Biochemist: What surface of the target does this nanobody cover?

Structural biologist: A largely acidic face, built from loops, strands and a glutamate-rich helix, with hydrophobic side chains among the charges. The target is an SMI1-KNR4 cell-wall protein from an unclassified Streptomyces, or possibly one domain of it. Every structure and binding effect here is computed, not measured.

Biochemist: The target sequence is: MTDWADAISRMVAAQRQVHGIDHEHLWRHEQPAPPTSRELLGLVETRRGITLDSQYAEFLVHADGWPAFMQDVDLFGTSDLLGEPFDEAVQLLSTLEPEVVDASALDVASLIPIGASRTDIDLFVMPQADGSAPTPVIWLAGLEVERYVSFEEFFQAMIEENLSEAADLRERQ

The starting nanobody, numbered sequentially along its chain, is: QVQLVESGGGLVQPGRSLRLSCAASGYTGSFPYMAWYRQAPGKQRELVASILLSGRTKYADSVKGRFTISRDNGKNTVYLQMNSLKPEDTAVYYCNVGGPRYWGQGTQVTVSS

Folding the sequences together gives this model.
Amino acid sequence: MTDWADAISRMVAAQRQVHGIDHEHLWRHEQPAPPTSRELLGLVETRRGITLDSQYAEFLVHADGWPAFMQDVDLFGTSDLLGEPFDEAVQLLSTLEPEVVDASALDVASLIPIGASRTDIDLFVMPQADGSAPTPVIWLAGLEVERYVSFEEFFQAMIEENLSEAADLRERQ
Amino acid sequence: QVQLVESGGGLVQPGRSLRLSCAASGYTGSFPYMAWYRQAPGKQRELVASILLSGRTKYADSVKGRFTISRDNGKNTVYLQMNSLKPEDTAVYYCNVGGPRYWGQGTQVTVSS
């Protein structure tokens, strides 16, 4: 069982380091959204005809999305999942080249976008959950950038990316 | 406008080493990832190695243990150290940042006796 309160606190701390030294305002600096309810998650699943990964769903009960989760990439909450950001991400997924789809063994129709860049083509996607095994998070930017075995591993890795951004910004000062 | 300049390719004998470099200019932030791809004649372009801002790396199975990717974030430069080169490594090597938007022009690596 993931301790999401602790994980969220560690990400907040990592992002505060970035915010404290991003004097040129390269990135947005946003807080995690307030928690959603299990009822609203059920509505999302019904309206989209999807099953959300259990770790991602547990995260959403603690924070219903996180704008600028990593650089300019938003992590979707329920309003994103029900709104234009989801539709735009699905449209972007439809543009993947067949060679990329084959090389990464993607079933594009079953991919659920859970994050997207506002300014570029980065997407975080998860295959449709079936409840039996951890669902990977796949980072796409026209092709597969990286793959994480679970939402929890993905979240921990993004903390490290934010810490690295802070270190890079310090060195540029 | 972002520009990528690769260097370090050439003709070498099997078992030798090469170091590729790719410098990105025209971008003020840090790229979340940088990567090397290669394409041999008549084959699809394939990922060789990638590296995230955190330093996390990924390698094609065919190059693990022989190739090492690294990056200098202050210079927006990615490197590929290629040891124990084989004829099968012969290809044009491309650096990439940000998916299909930014590719280098490619640098030829030829491994033959």
């Amino acid at each position: 069982m993931t301790d999401w309160a602790d994980a969220i606190s560690r990400m907040v701390a990592a992002q505060r380091q970035v915010h404290g030294i991003d004097h040129e305002h390269l990135w947005r600096h946003e807080q995690p959204a307030p928690p959603t309810s299990r009822e609203l998650l059920g509505l999302v699943e019904t309206r989209r005809g999807i099953t959300l990964d259990s770790q991602y769903a547990e995260f959403l009960v603690h924070a219903d999305g996180w704008p600028a989760f990593m650089q300019d990439v938003d992590l979707f909450g329920t309003s994103d999942l029900l709104g234009e950001p989801f539709d735009e991400a699905v449209q972007l997924l439809s543009t993947l080249e067949p060679e990329v789809v084959d090389a990464s063994a993607l079933d594009v129709a079953s991919l659920i976008p859970i994050g997207a860049s506002r300014t570029d083509i980065d997407l975080f996607v998860m295959p449709q959950a079936d409840g039996s095994a951890p669902t990977p998070v796949i980072w796409l930017a026209g092709l597969e950038v990286e793959r994480y075995v679970s939402f929890e591993e993905f979240f921990q890795a993004m903390i490290e990316e934010n810490l690295s951004e802070a270190a890079d910004l310090r060195e540029r000062q | 406008q972002v520009q990528l300049v690769e260097s370090g390719g050439g003709l070498v004998q099997p078992g030798r080493s090469l170091r590729l470099s790719c410098a990105a200019s025209g971008y003020t932030g840090s790229f979340p990832y940088m990567a090397w791809y290669r394409q041999a004649p008549g084959k699809q372009r394939e990922l060789v190695a990638s590296i995230l801002l955190s330093g996390r790396t990924k390698y094609a199975d065919s190059v693990k243990g022989r190739f090492t990717i690294s990056r200098d974030n202050g210079k927006n430069t990615v490197y590929l150290q290629m040891n124990s080169l084989k004829p099968e490594d012969t290809a044009v090597y491309y650096c990439n940042v940000g998916g299909p938007r930014y590719w280098g022009q490619g640098t030829q690596v030829t491994v033959s006796s």

Substitutions are always in the binder, and the parent sequence is the best design so far. Does Ser54Val+Arg56Asn gain or lose affinity?

Structural biologist: In CDR2, Ser54 hydrogen-bonds to target Glu161, while Arg56 lies against Tyr148 and forms salt bridges with Glu146 and Glu153. The variant loses predicted affinity and has no reliable pose. Losing the hydroxyl, the charge or both could be responsible.

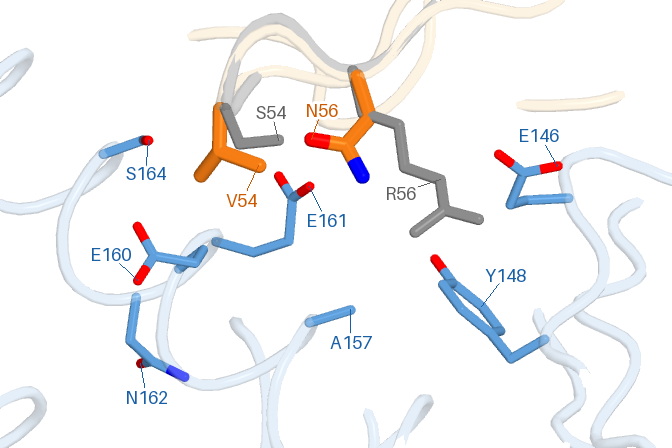
Ser54Val+Arg56Asn overlaid on the parent pose near target Glu146, Tyr148 and Glu161, with old side chains gray, new ones orange and target residues blue. These views use one predicted model apiece and draw its polar contacts as dashes; only those that persist from model to model count as bonds in the text.

Biochemist: Should Arg56Met+Lys58Arg+Gly99Lys be avoided?

Structural biologist: Besides Arg56's salt bridges, Lys58 pairs with target Glu144, and Gly99 in CDR3 grazes Ala141. Yes, predicted binding drops, and the placement is uncertain. Net positive charge rises, so where a charge sits may matter more than the total.

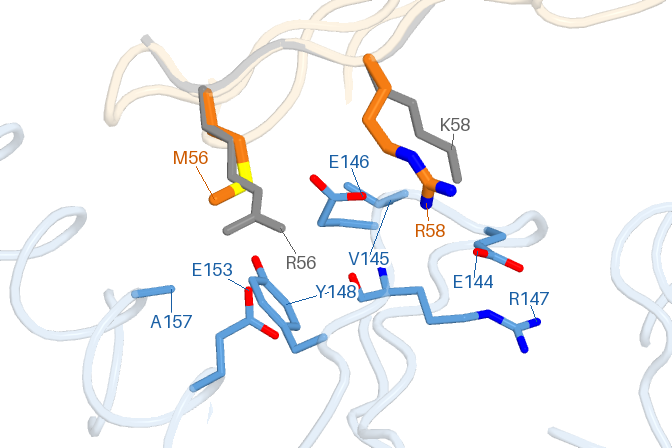
Arg56Met and Lys58Arg overlaid on the parent pose near target Glu144, Glu146 and Tyr148.

Biochemist: Does Thr28Val+Leu52Tyr+Arg56His weaken or strengthen the grip?

Structural biologist: Thr28 in CDR1 brushes target Leu26 and Arg172, Leu52 rests on Trp139 and Glu161, and Arg56 reaches its two glutamates. The modelled grip weakens, with no dependable pose. Tyrosine may crowd the site, and mostly neutral histidine would replace a salt bridge poorly.

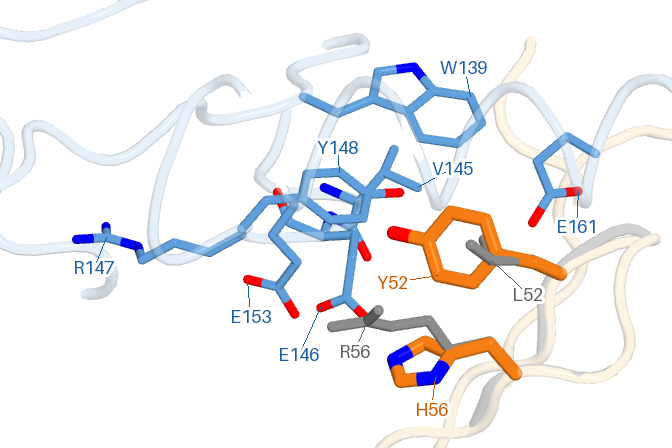
Leu52Tyr and Arg56His overlaid on the parent pose near target Trp139, Glu146 and Glu161.

Biochemist: Is Pro32Thr+Arg101Lys an upgrade or a downgrade?

Structural biologist: Pro32 in CDR1 sits against target Met70, Gln71 and Trp139; Arg101 in CDR3 only skims Thr119 and Asp120. It is a predicted downgrade, without a clear pose. Small, polar threonine may suit the methionine and tryptophan poorly, though the lysine could contribute.

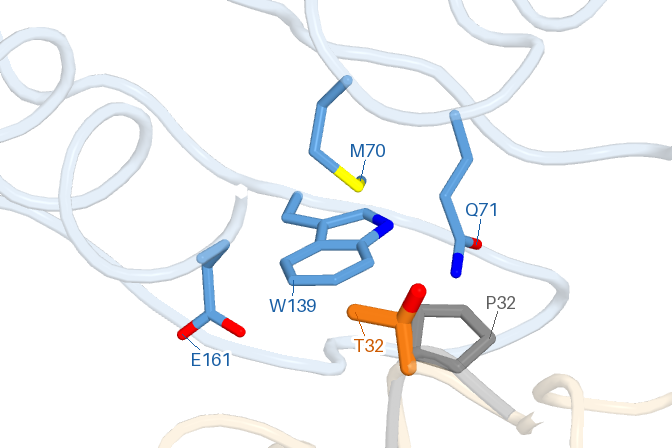
Pro32Thr overlaid on the parent pose near target Met70, Gln71 and Trp139.

Biochemist: Does Tyr33Phe+Gly98Trp gain or lose affinity?

Structural biologist: Tyr33 contacts target Trp139, Ala141 and Val145, while Gly98 has no lasting contact. Computed affinity falls, and no pose is convincing. Tryptophan may not fit where glycine was, but I cannot separate that from the lost hydroxyl.

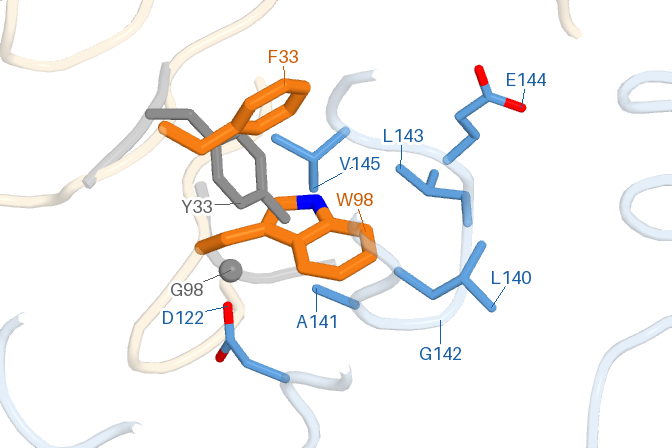
Tyr33Phe+Gly98Trp overlaid on the parent pose near target Asp122, Ala141 and Val145.

Biochemist: Should Gly29Pro+Pro32Leu be avoided?

Structural biologist: Gly29 hardly reaches target Leu26 and Arg172, and Pro32 lies on Met70, Gln71 and Trp139. No, it boosts predicted binding and becomes the parent sequence. Pro29 now nestles against Leu26 and Trp27, and Leu32 keeps the same three partners. Added hydrophobic contact and a stiffer backbone at 29 could both help.

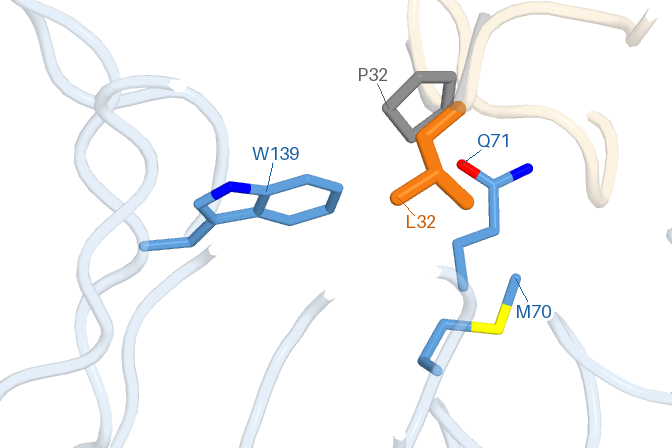
Pro32Leu beside target Met70, Gln71 and Trp139.

Biochemist: What does Leu53Gly+Arg56Asn+Gly98Glu do to the grip?

Structural biologist: Leu53 covers Ser164 and Glu165 on the target helix, Arg56 pairs with Glu146, and Gly98 grazes Asp120. The predicted grip weakens sharply, and the pose is unresolved. Packing and a salt bridge are presumably lost, while the glutamate may repel Asp120.

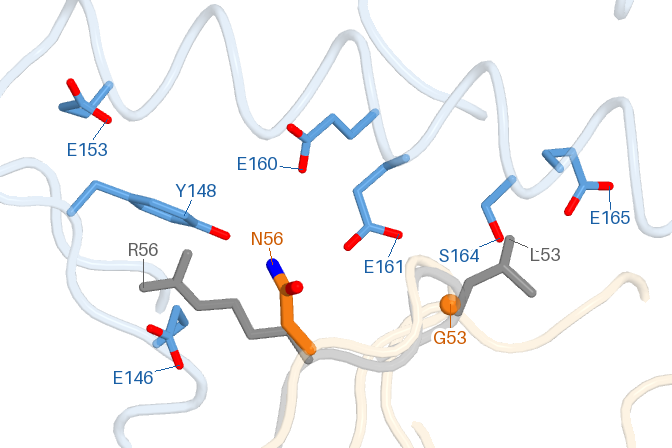
Leu53Gly and Arg56Asn near target Glu146, Tyr148, Ser164 and Glu165.

Biochemist: Is Leu32Arg+Tyr33Phe+Ser50Met an upgrade or a downgrade?

Structural biologist: Leu32 touches target Met70, Gln71 and Trp139; Tyr33 touches Trp139 and Val145; Ser50 in CDR2 just reaches Val145. It is a large predicted upgrade, and the new parent sequence.

Arg32 keeps leucine's partners, adds Val73, hydrogen-bonds to Gln71 and forms salt bridges with Asp72 and Asp122. Phe33 contacts Ala141 and Val145, and Met50 also leans on Val145. Binder Lys58 trades Glu144 for a hydrogen bond to the Val145 backbone. Arginine is the likeliest contributor, since its long stem can pack while its charged tip reaches the aspartates, but it is not tested alone.

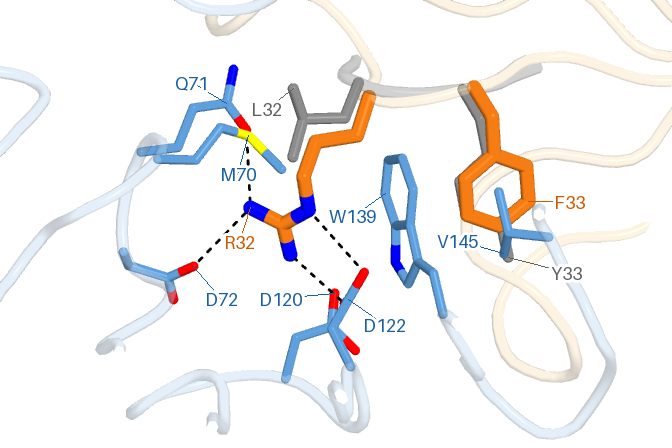
Leu32Arg and Tyr33Phe near target Gln71, Asp72, Asp122, Trp139 and Val145.

Biochemist: Does Phe33Tyr+Pro100Asp gain or lose affinity?

Structural biologist: Phe33 rests on target Ala141 and Val145, and Pro100 in CDR3 on Ile121 and Gly142. It gains predicted affinity and is carried forward. Tyr33 hydrogen-bonds to Asp122 and contacts Trp139 and Val145. Asp100 makes a backbone-to-backbone hydrogen bond with Ala141, plausibly because it has the amide hydrogen that proline lacks. In the framework, Trp103 picks up target Leu143, while Asn76 loses its bond to Arg172.

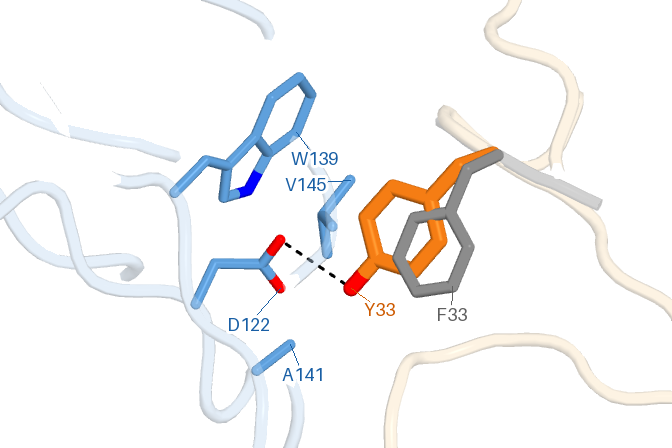
Phe33Tyr beside target Asp122, Trp139, Ala141 and Val145.

Biochemist: Should Arg32Pro+Arg101Lys be avoided?

Structural biologist: Arg32 bridges target Asp72 and Asp122, and Arg101 now lies against Ile121 and pairs with Asp120. Yes, predicted binding drops steeply, leaving no trustworthy pose. Lysine keeps its charge, so I suspect mainly the proline, which cannot form those salt bridges.

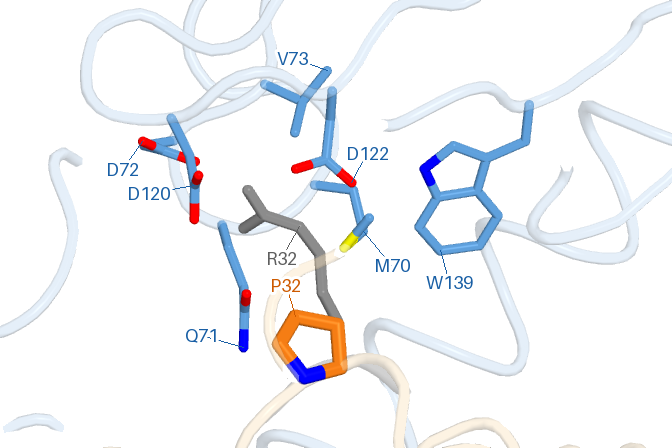
Arg32Pro overlaid on the parent pose near target Gln71, Asp72, Asp122 and Trp139.

Biochemist: Does Leu52Ile+Arg56Gln weaken or strengthen the grip?

Structural biologist: Leu52 contacts target Trp139 and Glu161; Arg56 contacts Tyr148 and pairs with Glu146. The computed grip is much weaker, and the placement doubtful. Glutamine has no charge to offer Glu146, and isoleucine's earlier branching may disturb the packing.

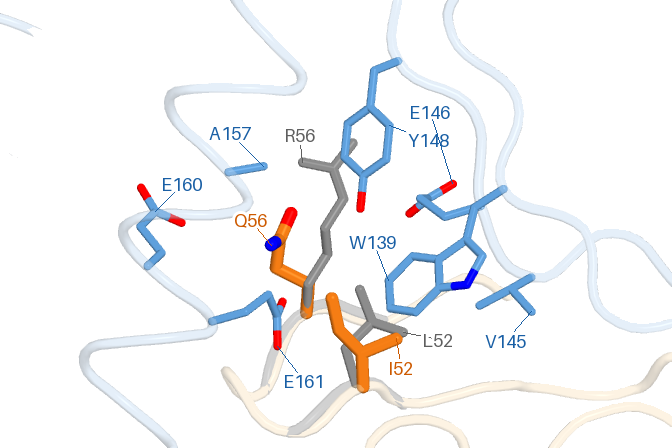
Leu52Ile+Arg56Gln overlaid on the parent pose near target Trp139, Glu146, Tyr148 and Glu161.

Biochemist: Is Tyr33Phe+Lys58Gln+Arg101Leu an upgrade or a downgrade?

Structural biologist: Tyr33 bonds to target Asp122, Lys58 to the Val145 backbone, and Arg101 to Asp120. It is a large predicted downgrade, with no settled pose. Phe33 appears in an earlier improvement, so removing two positive charges facing an acidic surface seems the likelier cause.

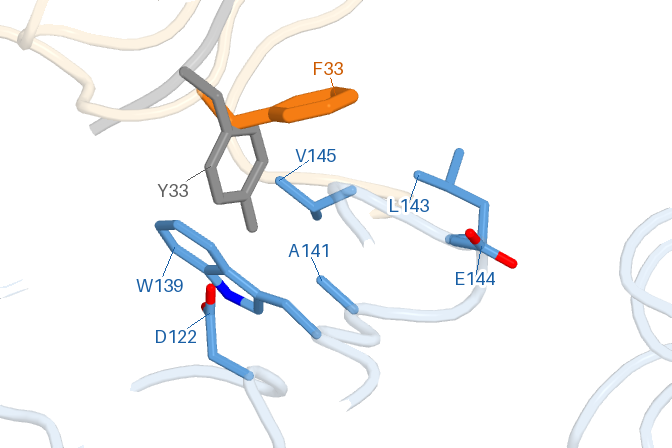
Tyr33Phe overlaid on the parent pose near target Asp122, Trp139 and Val145.

Biochemist: Does Arg32Tyr+Tyr33Ser+Ser54Lys gain or lose affinity?

Structural biologist: Arg32 and Tyr33 both engage target Asp122 and Trp139, and Ser54 fits against Glu160 and Glu161. Predicted affinity falls heavily, and no pose is credible. CDR1 gives up a charge and the ring at 33, and lysine may be too long for serine's place, despite the nearby acids.

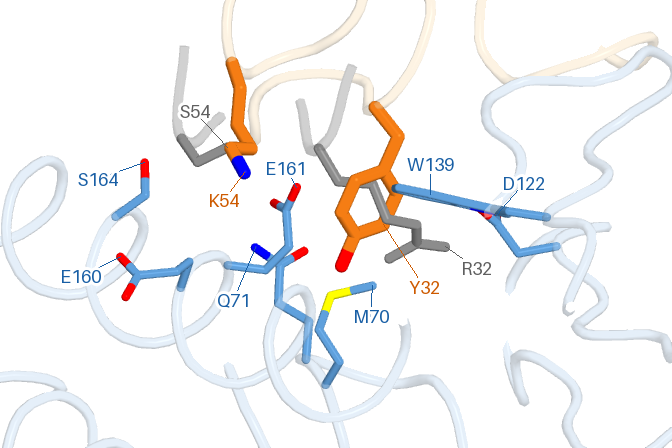
Arg32Tyr and Ser54Lys near target Gln71, Asp122, Trp139 and Glu161.

Biochemist: Should Met50Ser+Gly98Gln be avoided?

Structural biologist: Met50 leans on target Val145, and Gly98 skims Ile121. No, predicted binding improves, making this the parent sequence. Ser50 has no steady contact, and Gln98 only brushes Asp120 and Ala141, so their own contacts do not explain the gain. The interface may settle differently: Tyr33 leaves Asp122 and gains Leu143, Leu53 reaches Asp168, and Asn76 regains its hydrogen bond to Arg172 as Thr28 loses one.

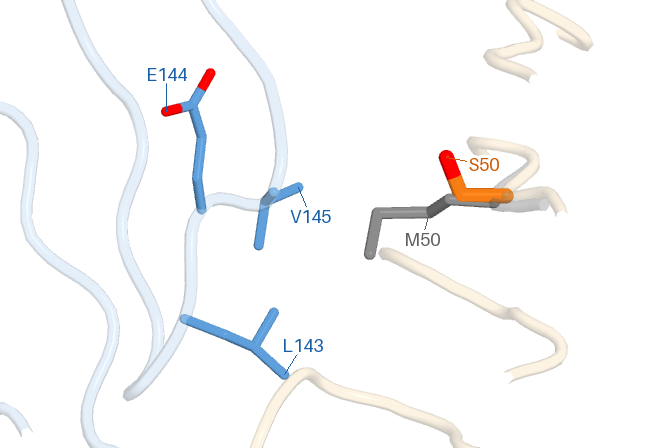
Met50Ser near target Leu143, Glu144 and Val145.

Biochemist: What does Pro29Leu+Ser54Arg+Arg56Leu do to the grip?

Structural biologist: Pro29 lies on target Trp27, Ser54 bonds to Glu161, and Arg56 pairs with Glu146. The modelled grip weakens greatly, with no reliable pose. An arginine at 54 apparently cannot stand in for the one at 56 and may crowd the helix; losing proline could also loosen CDR1.

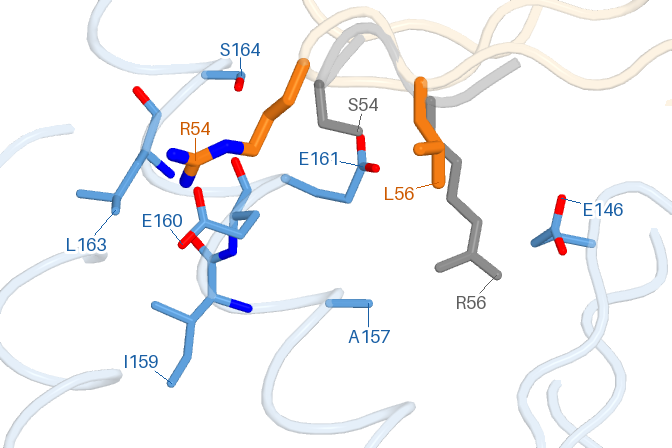
Ser54Arg and Arg56Leu overlaid on the parent pose near target Glu146, Glu160 and Glu161.

Biochemist: Is Arg32Pro+Leu53Arg an upgrade or a downgrade?

Structural biologist: Arg32 now forms salt bridges with target Asp72, Asp120 and Asp122, and Leu53 covers Ser164, Glu165 and Asp168. It is a large predicted downgrade. Pro32 touches only Gln71, and binder Ser30 and Asn76 lose their hydrogen bonds to Gln71 and Arg172, respectively. Arg53 pairs with Glu165 and Lys58 returns to Glu144, but these gains seem unable to replace Arg32's combination of packing and charge.

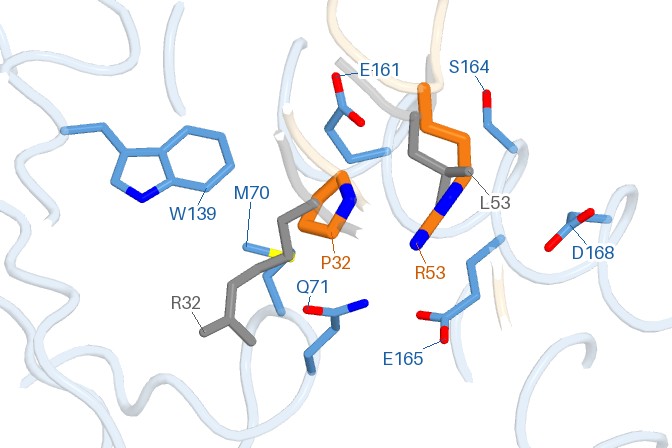
Arg32Pro+Leu53Arg near target Met70, Gln71, Trp139 and Glu165.

Biochemist: Does Tyr33Asn+Arg56Lys gain or lose affinity?

Structural biologist: Tyr33 rests on target Leu143 and Val145, and Arg56 on Glu146 and Tyr148. It loses a great deal of predicted affinity, and its pose is uncertain. Asparagine would cover the hydrophobic pair poorly, and lysine, though charged, lacks arginine's flat guanidinium group. Either could be responsible.

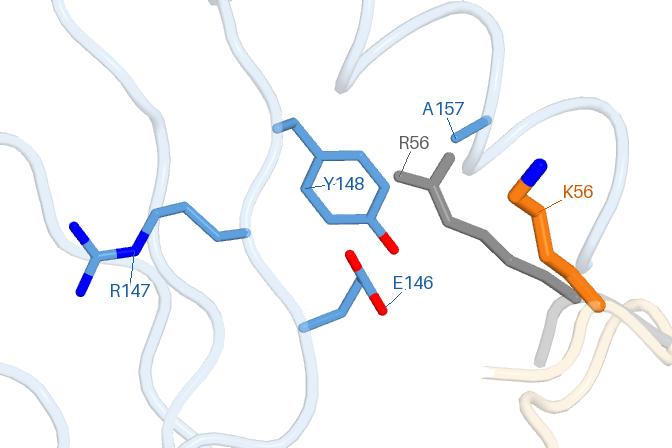
Arg56Lys overlaid on the parent pose near target Glu146 and Tyr148.

Biochemist: Which design is best overall?

Structural biologist: The one carrying Gly29Pro+Pro32Arg+Gly98Gln+Pro100Asp relative to the start. It is predicted to bind far better, with a confidently modelled interface.

Its sequence is: QVQLVESGGGLVQPGRSLRLSCAASGYTPSFRYMAWYRQAPGKQRELVASILLSGRTKYADSVKGRFTISRDNGKNTVYLQMNSLKPEDTAVYYCNVQGDRYWGQGTQVTVSS

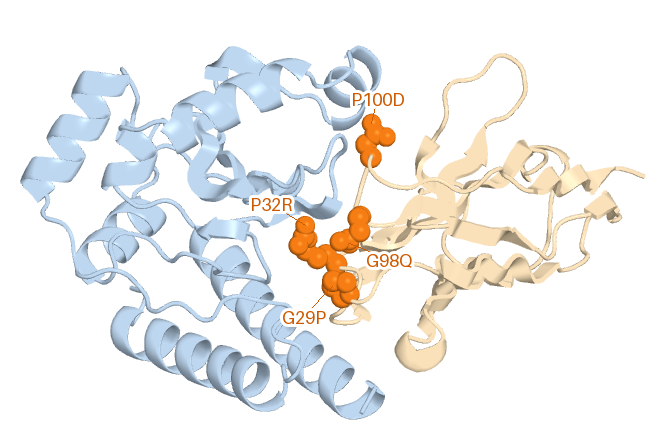
The final complex, with the target pale blue, the binder pale orange and side chains that differ from the start as orange spheres.

Biochemist: So what does this target want from a binder?

Structural biologist: The predictions favor well-placed arginines around a hydrophobic center. Binder Arg32 spans target Met70 and Trp139 to reach Asp72, Asp120 and Asp122; Arg56 meets Glu146 and Tyr148; Arg101 pairs with Asp120. Between them, they favor an aromatic ring at 33, preferably tyrosine, over target Leu143 and Val145, with framework Tyr37 and Trp103 also covering Leu143.

Along the target helix, they favor leucines at binder positions 52 and 53 and a small hydrogen-bonding serine at 54. At the edges, they favor proline at 29 against target Trp27, and a free backbone amide at 100 near target Ala141.

They disfavor replacing Arg32 or Arg56, shrinking residue 33, enlarging residue 54, and adding positive charge at the expense of existing contacts. Every variant combines substitutions, so each single-position preference remains an inference.